# Mutating a nanobody against an Impact N-terminal domain-containing protein

The target was an Impact N-terminal domain-containing protein from Rhodobacterales: MRQLTGIVSDRGSKYAVSGGPAASREEVDAFLKDLKRDKKFAKATHNTWAVLLPDGTPLKGDDGEAGAGMVIVRMLERAELTGQLIVVTRWYGGKHLGGDRFRHVQTCVSEWLDSFAD

The starting nanobody, numbered sequentially along its chain: QVQLVESGGGVVQPGRSLRLSCAASGSSFRIYKMGWYRQAPGKQRELVASIDIIRPSINYADSVKGRFTISRDNSKNTMYLQMNSLKPEDTAVYYCYAKVLFISPDGTVIAADYWGQGTQVTVSS

Backbone model:
Amino acid sequence: MRQLTGIVSDRGSKYAVSGGPAASREEVDAFLKDLKRDKKFAKATHNTWAVLLPDGTPLKGDDGEAGAGMVIVRMLERAELTGQLIVVTRWYGGKHLGGDRFRHVQTCVSEWLDSFAD
Amino acid sequence: QVQLVESGGGVVQPGRSLRLSCAASGSSFRIYKMGWYRQAPGKQRELVASIDIIRPSINYADSVKGRFTISRDNSKNTMYLQMNSLKPEDTAVYYCYAKVLFISPDGTVIAADYWGQGTQVTVSS
Repeated sequence: MRQLTGIVSDRGSKYAVSGGPAASREEVDAFLKDLKRDKKFAKATHNTWAVLLPDGTPLKGDDGEAGAGMVIVRMLERAELTGQLIVVTRWYGGKHLGGDRFRHVQTCVSEWLDSFAD
Repeated sequence: QVQLVESGGGVVQPGRSLRLSCAASGSSFRIYKMGWYRQAPGKQRELVASIDIIRPSINYADSVKGRFTISRDNSKNTMYLQMNSLKPEDTAVYYCYAKVLFISPDGTVIAADYWGQGTQVTVSS
């Protein structure tokens, strides 16, 4: 898995992004289990995820961040990126972010994609 | 490999318009961000306008807001910059850029940045 930490820090909330190959729900479940072997991620407020399967079928999980899984799905659709699971992790910092919570999800996905350059 | 080719530059009088084009070509690539930078003599290259295809969003430098419009054709491989109400300070070499993904059959993801060679825009009386 490719993982970026410290992507966003806003009003005490902190974000990380993780991603890697997954072509089925079973591979998604295995990836999430592996991610959560790290207690820091197991205790995160949200591990929001999405993938487009090789046939284009979207799978997602909000993990308590309502609507955020669909944000990731739409970005993957626009990138035409299949077979890559993305997990956006948030540790809640005690202050509500409002609409910025989705902007930070988008930033995490974009930074993850940019990380493959060089 | 991806190649970006700009066109549409030239010499124009202040207040006139130009339309720049950037055509991307290559094999097995996907563009997820693209846009225009410019560089005037003796200055650093600066962002003019960009499209983030995946958020989506469009961003303009403050100096061009309301005058320039970035757009993309339906094929997703050609981008345009409509430049209206041109001023002498818009004189620069304009560079197309793109951020591109390559996805191999085994699911390996590679990203790369590509730049065009530039097209000159000169605004003078």

All structures and outcomes here were computed, and none was confirmed by experiment.

Step 1. With Tyr32→Val in CDR1, Arg55→Lys in CDR2 and Gly107→Glu in CDR3, the nanobody was predicted to bind far worse than the parent sequence, meaning the best design so far. Valine lost tyrosine's hydrogen bond to target Asp114 and its contact with Leu113, meeting Ala79 instead. Lysine kept a backbone hydrogen bond to target Gln106 but not to Arg78. The starting design remained the parent.

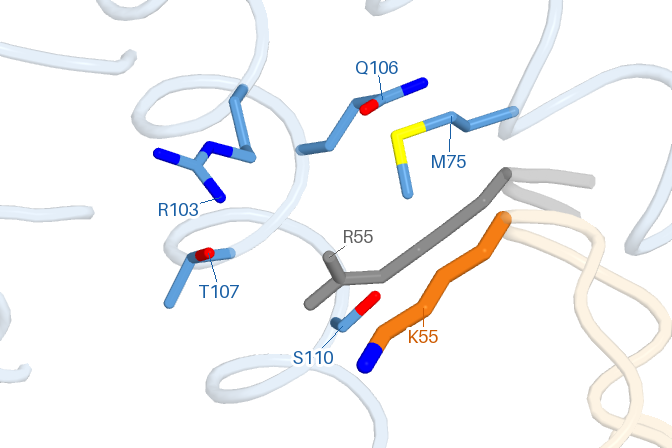
Arg55→Lys near target Gln106 and Thr107, with the old side chain in gray, the new one in orange and target residues in blue. Here and below, any dashes link polar atoms that lie close in one sampled model; the text counts only contacts that most of the models share.

Step 2. Arg55→Ala, with Leu101→Ser and Gly107→His in CDR3, severely compromised predicted affinity. The variant could not be placed reliably on the target. Leu101 had rested against target Leu113, a hydrophobic pairing that a small, polar serine would probably maintain poorly.

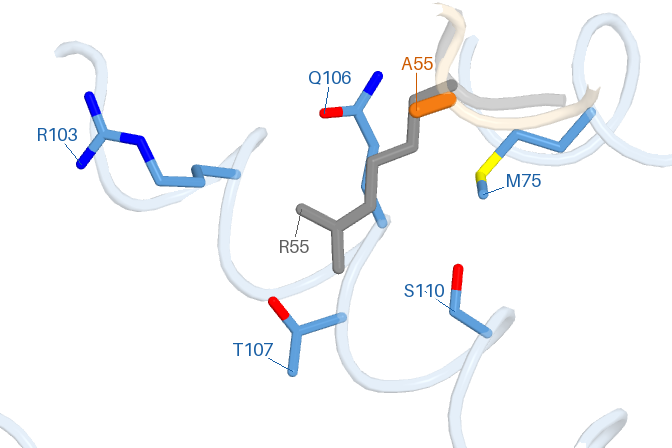
Arg55→Ala, overlaid on the parent's pose near target Gln106 and Thr107.

Step 3. Three CDR3 mutations, Lys99→Asn, Leu101→Trp and Ala111→Tyr, made the modelled grip much looser. No dependable binding geometry emerged. The large rings may have crowded target Leu113, Phe116 and Ala117, where the smaller leucine and alanine had fitted.

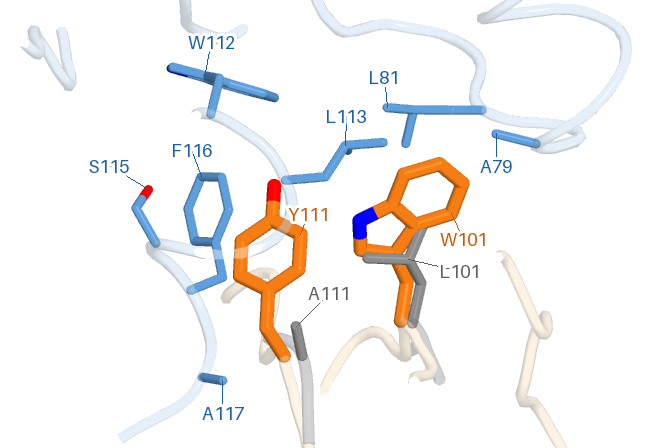
Ala111→Tyr and Leu101→Trp, overlaid on the parent's pose beside target Leu113, Phe116 and Ala117.

Step 4. Arg55→Ala and Pro56→Tyr in CDR2, together with Gly107→His, destabilized the predicted complex. Alanine still touched target Gln106 and tyrosine lay against target Arg78, but the backbone hydrogen bonds from binder positions 55 and 107 disappeared, as did Arg30's bond to target Glu80. A new bond from binder Asp52 to target Ser110 apparently could not compensate.

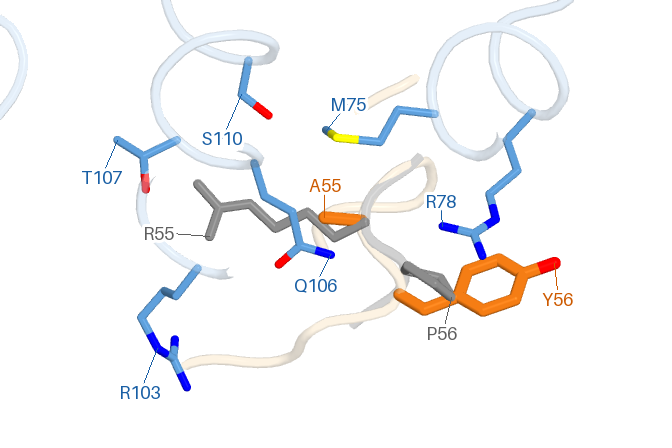
Arg55→Ala and Pro56→Tyr beside target Arg78 and Gln106.

Step 5. For Arg30→Phe in CDR1, Pro56→Ala and Lys99→Ile, the computed change in binding was a large decrease. Phenylalanine stayed against target Glu80, but its ring could not donate arginine's hydrogen bond to that backbone. The nanobody shifted, and its Arg55 lost the backbone bonds to target Arg78 and Gln106.

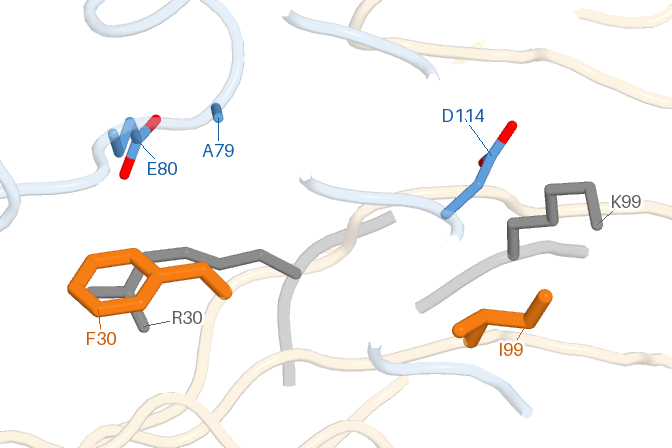
Arg30→Phe and Lys99→Ile with target Ala79, Glu80 and Asp114.

Step 6. Ile53→Tyr and Ile54→Trp in CDR2, plus Ala112→Thr in CDR3, gave a far worse predicted binder than the parent sequence. Where it would sit was uncertain. Ile54 had nestled against the target helix at Met75, Arg78 and Ala79, which may have offered too little room for two neighbouring aromatics.

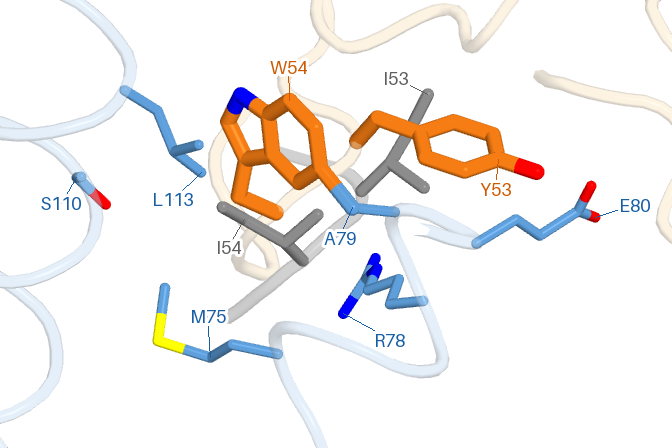
Ile54→Trp and Ile53→Tyr near target Met75, Arg78 and Ala79.

Step 7. Tyr32→Trp, Pro56→Trp and Ala111→Phe sharply reduced expected affinity. The modelled complex was too uncertain to supply new contacts. All three mutations enlarged residues already touching the target, so crowding was plausible, and Trp32 also lacked the hydroxyl suited to bonding with target Asp114.

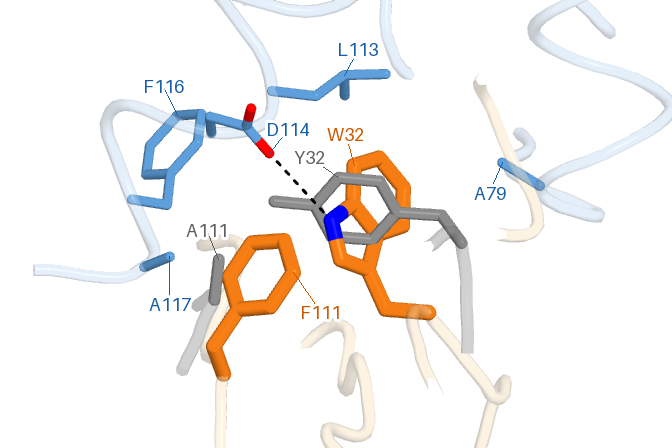
Ala111→Phe and Tyr32→Trp near target Leu113, Asp114 and Phe116.

Step 8. Thr108→Phe, Val109→Pro and Ile110→Val, all in CDR3, tightened the predicted grip. Threonine had made no consistent contact, whereas phenylalanine reached target Gly20, Pro21 and Phe116. Proline kept valine's contacts with target Gln84 and Phe116 and added Trp112, while binder position 110 still only grazed Phe116. Covering more nonpolar surface probably helped, though no mutation was tested alone. This variant became the parent sequence.

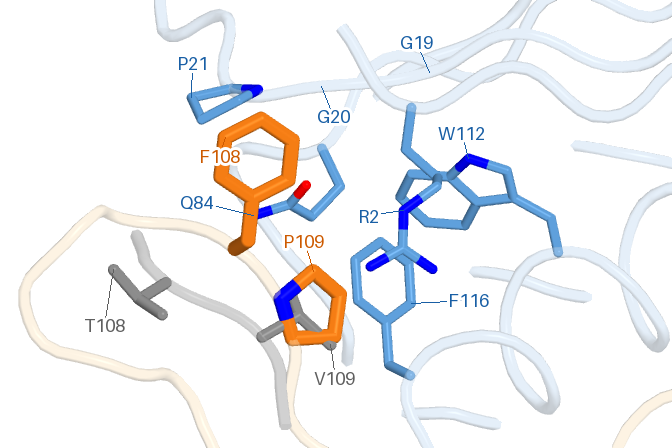
Val109→Pro and Thr108→Phe among target Gly20, Pro21, Trp112 and Phe116.

Step 9. Ile54→Ala, with Asp106→Leu and Pro109→Met in CDR3, strongly destabilized the modelled complex. The short alanine kept target Met75 and the backbone bond to Arg78 but no longer packed against Arg78 or Ala79. Leucine found no lasting partner. Methionine added target Leu81, yet binder Phe108 left target Gly20 and Pro21, suggesting poorer packing in both loops.

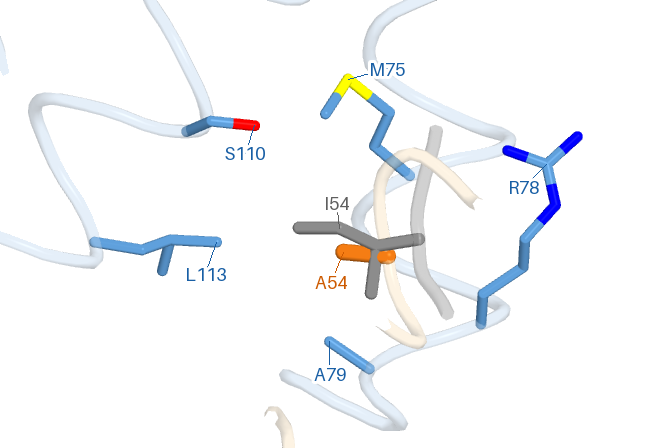
Ile54→Ala beside target Met75, Arg78 and Ala79.

Step 10. Tyr32→Gln, Pro109→Ala and Ala111→Val brought a steep fall in predicted binding. The nanobody had no well-defined position. In the parent sequence, Ala111 had sat close enough to target Phe116 for their backbones to hydrogen-bond. A branched valine might have obstructed that approach, while alanine at 109 offered less surface to target Trp112.

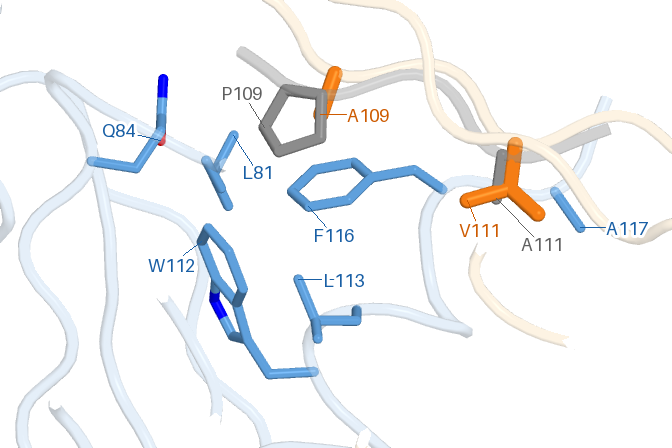
Ala111→Val and Pro109→Ala near target Trp112, Phe116 and Ala117.

Step 11. The Ile53→Val, Leu101→Val and Gly107→Pro variant was predicted to bind worse than the parent sequence. It docked differently: binder position 101 moved from target Leu113 to Arg78, and position 107 swapped its backbone bond with target Gln84 for one with Arg74, also touching Phe102. Rigid proline may have ruled out a loop shape that glycine allowed.

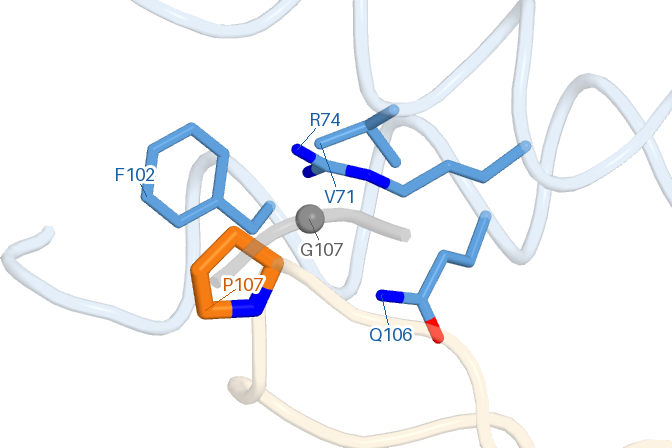
Gly107→Pro near target Arg74 and Phe102, with the parent overlaid on the new pose.

Step 12. Asp52→Glu in CDR2, with Val110→Glu and Ala111→Thr, greatly weakened computed affinity. In a different orientation, Glu110 formed a salt bridge with target Arg78 and Thr111 hydrogen-bonded to target Glu80, while Glu52 had no stable contact. These polar gains seemed a poor trade for Ala111's close fit against target Phe116 and Ala117.

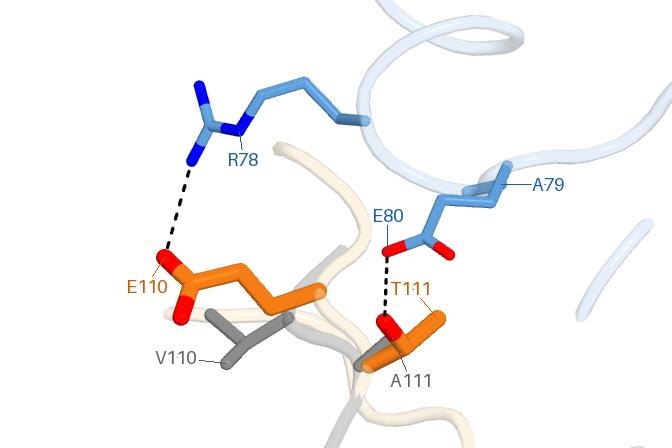
Ala111→Thr and Val110→Glu near target Arg78, Ala79 and Glu80, with the parent overlaid on the new pose.

Step 13. With Arg30→Trp, Asp52→Ile and Ile54→Glu, the expected grip was far looser than before. No trustworthy arrangement was found. Glutamate would have brought a charge beside the target's nonpolar Met75 and Ala79, a likely cost, and replacing Arg30 put its bond to target Glu80 at risk.

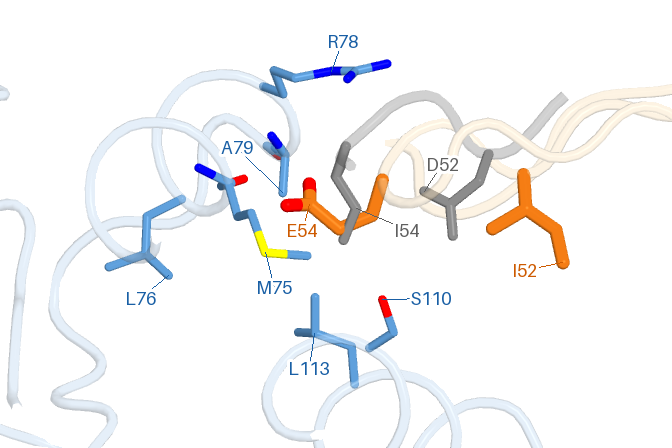
Ile54→Glu and Asp52→Ile near target Met75, Ala79 and Ser110.

Step 14. Ile53→Tyr, Ile54→Leu and Pro109→Tyr left the predicted complex much less stable. Tyr53 only brushed target Arg78, and Leu54 held Arg78 and Ala79 but missed Met75. Tyr109 abandoned target Gln84, Trp112 and Phe116 for Leu81 and Thr82, perhaps because its ring did not fit the original site. Binder Gly107 also lost its bond to target Gln84.

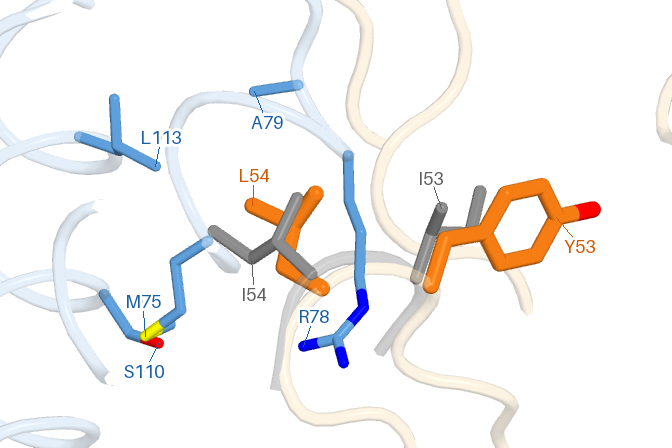
Ile54→Leu and Ile53→Tyr beside target Met75, Arg78 and Ala79.

Step 15. Ile54→Leu, Phe108→Trp and Pro109→Ile produced an increase in predicted binding. Tryptophan's broader ring kept phenylalanine's contacts and extended to target Met1 and Arg2, while isoleucine kept proline's and added target Leu81. Leu54 lay against target Met75 and Ala79, and binder Ile53 took over its packing against Arg78. The wider coverage apparently outweighed a lost salt bridge between binder Lys33 and target Asp114. All three mutations entered the parent sequence.

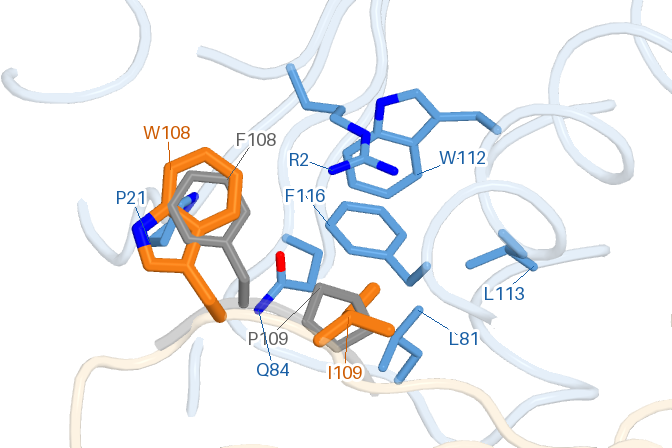
Phe108→Trp and Pro109→Ile among target Arg2, Pro21, Leu81 and Phe116.

Step 16. Tyr32→Glu, Leu101→Val and Gly107→Met made a far poorer predicted binder than the parent sequence. Its placement was unresolved. Tyr32 had hydrogen-bonded to target Asp114, which glutamate would probably repel, and the shorter Val101 may have fallen short of target Leu113.

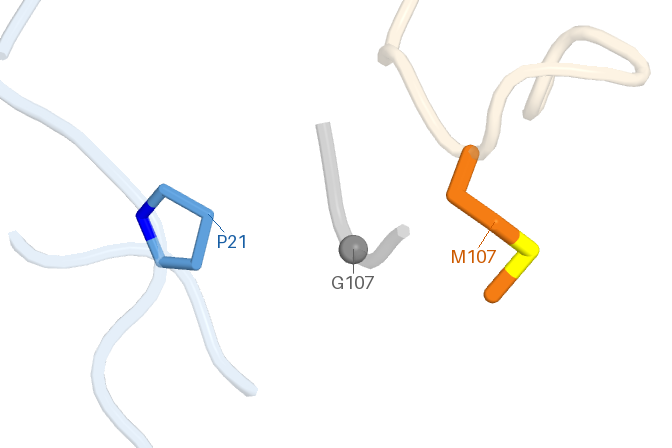
Gly107→Met, overlaid on the parent's pose near target Pro21.

Step 17. Tyr32→Gly, Ile53→Gln and Arg55→Tyr heavily compromised modelled affinity. Glycine lost the bond to target Asp114, and glutamine only skimmed target Arg78. Tyr55 hydrogen-bonded to target Gln106 but lacked arginine's bonds to Arg78 and Thr107. The effects reached CDR3, where Trp108 separated from target Arg2 and Phe116.

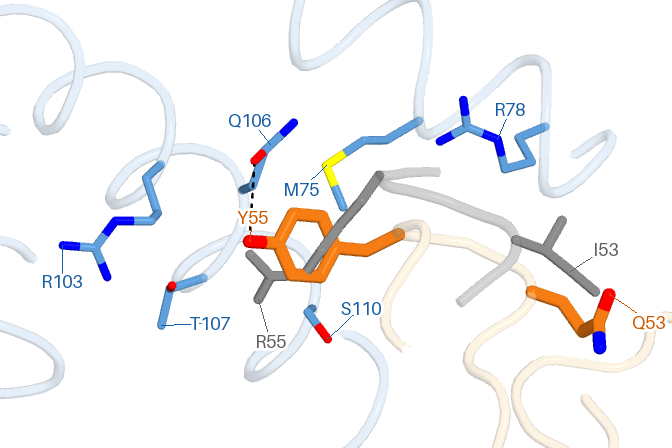
Arg55→Tyr and Ile53→Gln beside target Arg78, Gln106 and Thr107.

Step 18. Ile53→Glu, with Ile103→Phe and Ala111→Tyr in CDR3, greatly loosened the predicted grip. Glutamate scarcely met target Arg78 despite their opposite charges. Phe103 retained target Leu81 and added Gln84, but Tyr111 traded the backbone bond with target Phe116 for a bond to Leu113. The nanobody shifted, possibly to accommodate the rings, and its Arg55 lost its bonds to target Arg78 and Gln106.

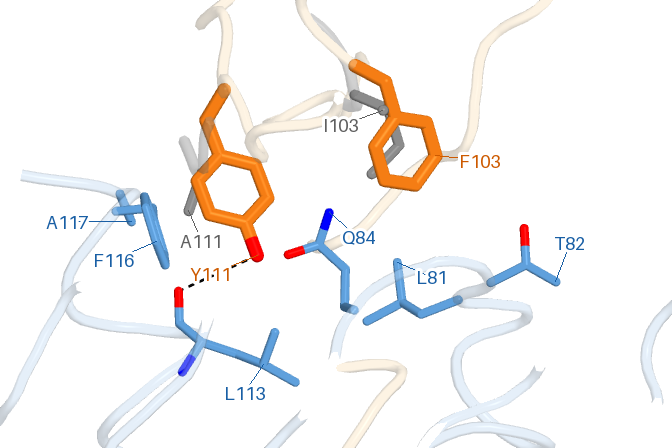
Ala111→Tyr and Ile103→Phe near target Leu81, Gln84, Leu113 and Phe116.

The best predicted design came from step 15 and differed from the start by Ile54→Leu, Thr108→Trp, Val109→Ile and Ile110→Val: QVQLVESGGGVVQPGRSLRLSCAASGSSFRIYKMGWYRQAPGKQRELVASIDILRPSINYADSVKGRFTISRDNSKNTMYLQMNSLKPEDTAVYYCYAKVLFISPDGWIVAADYWGQGTQVTVSS

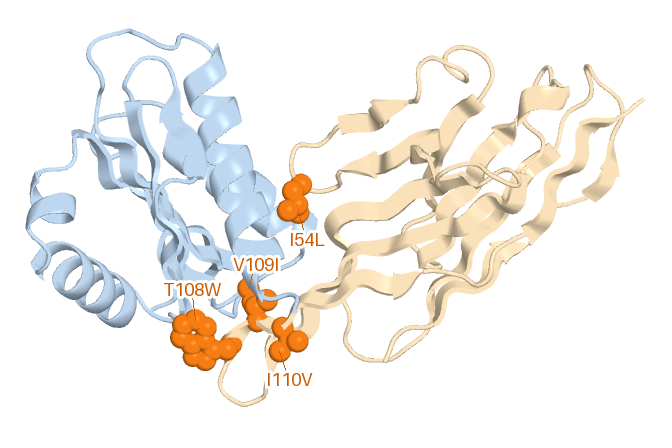
The final complex, with the target in pale blue, the binder in pale orange and side chains that differ from the start as orange spheres.

Against this target, the predictions favored broad hydrophobic coverage by CDR3. That meant a large aromatic at binder position 108, spanning target Gly20, Pro21 and Phe116, and a compact nonpolar residue such as isoleucine or proline at 109, against target Gln84 and Trp112. They also favored keeping binder Leu101 on target Leu113, Ile103 on target Leu81, and leucine or isoleucine at 54 on target Met75 and Ala79.

Around this packing, the favored designs preserved hydrogen bonds from binder Arg30 to target Glu80, Tyr32 to target Asp114, and Arg55 to target Arg78 and Gln106. Binder Gly107 and Ala111 stayed small, probably letting their backbones approach target Gln84 and Phe116. The predictions disfavored variants with larger residues at those two positions, acids at 32, 53 or 54, or aromatics at 53 to 56. Because every step combined three mutations, these preferences were inferred from combinations and not established for any single residue.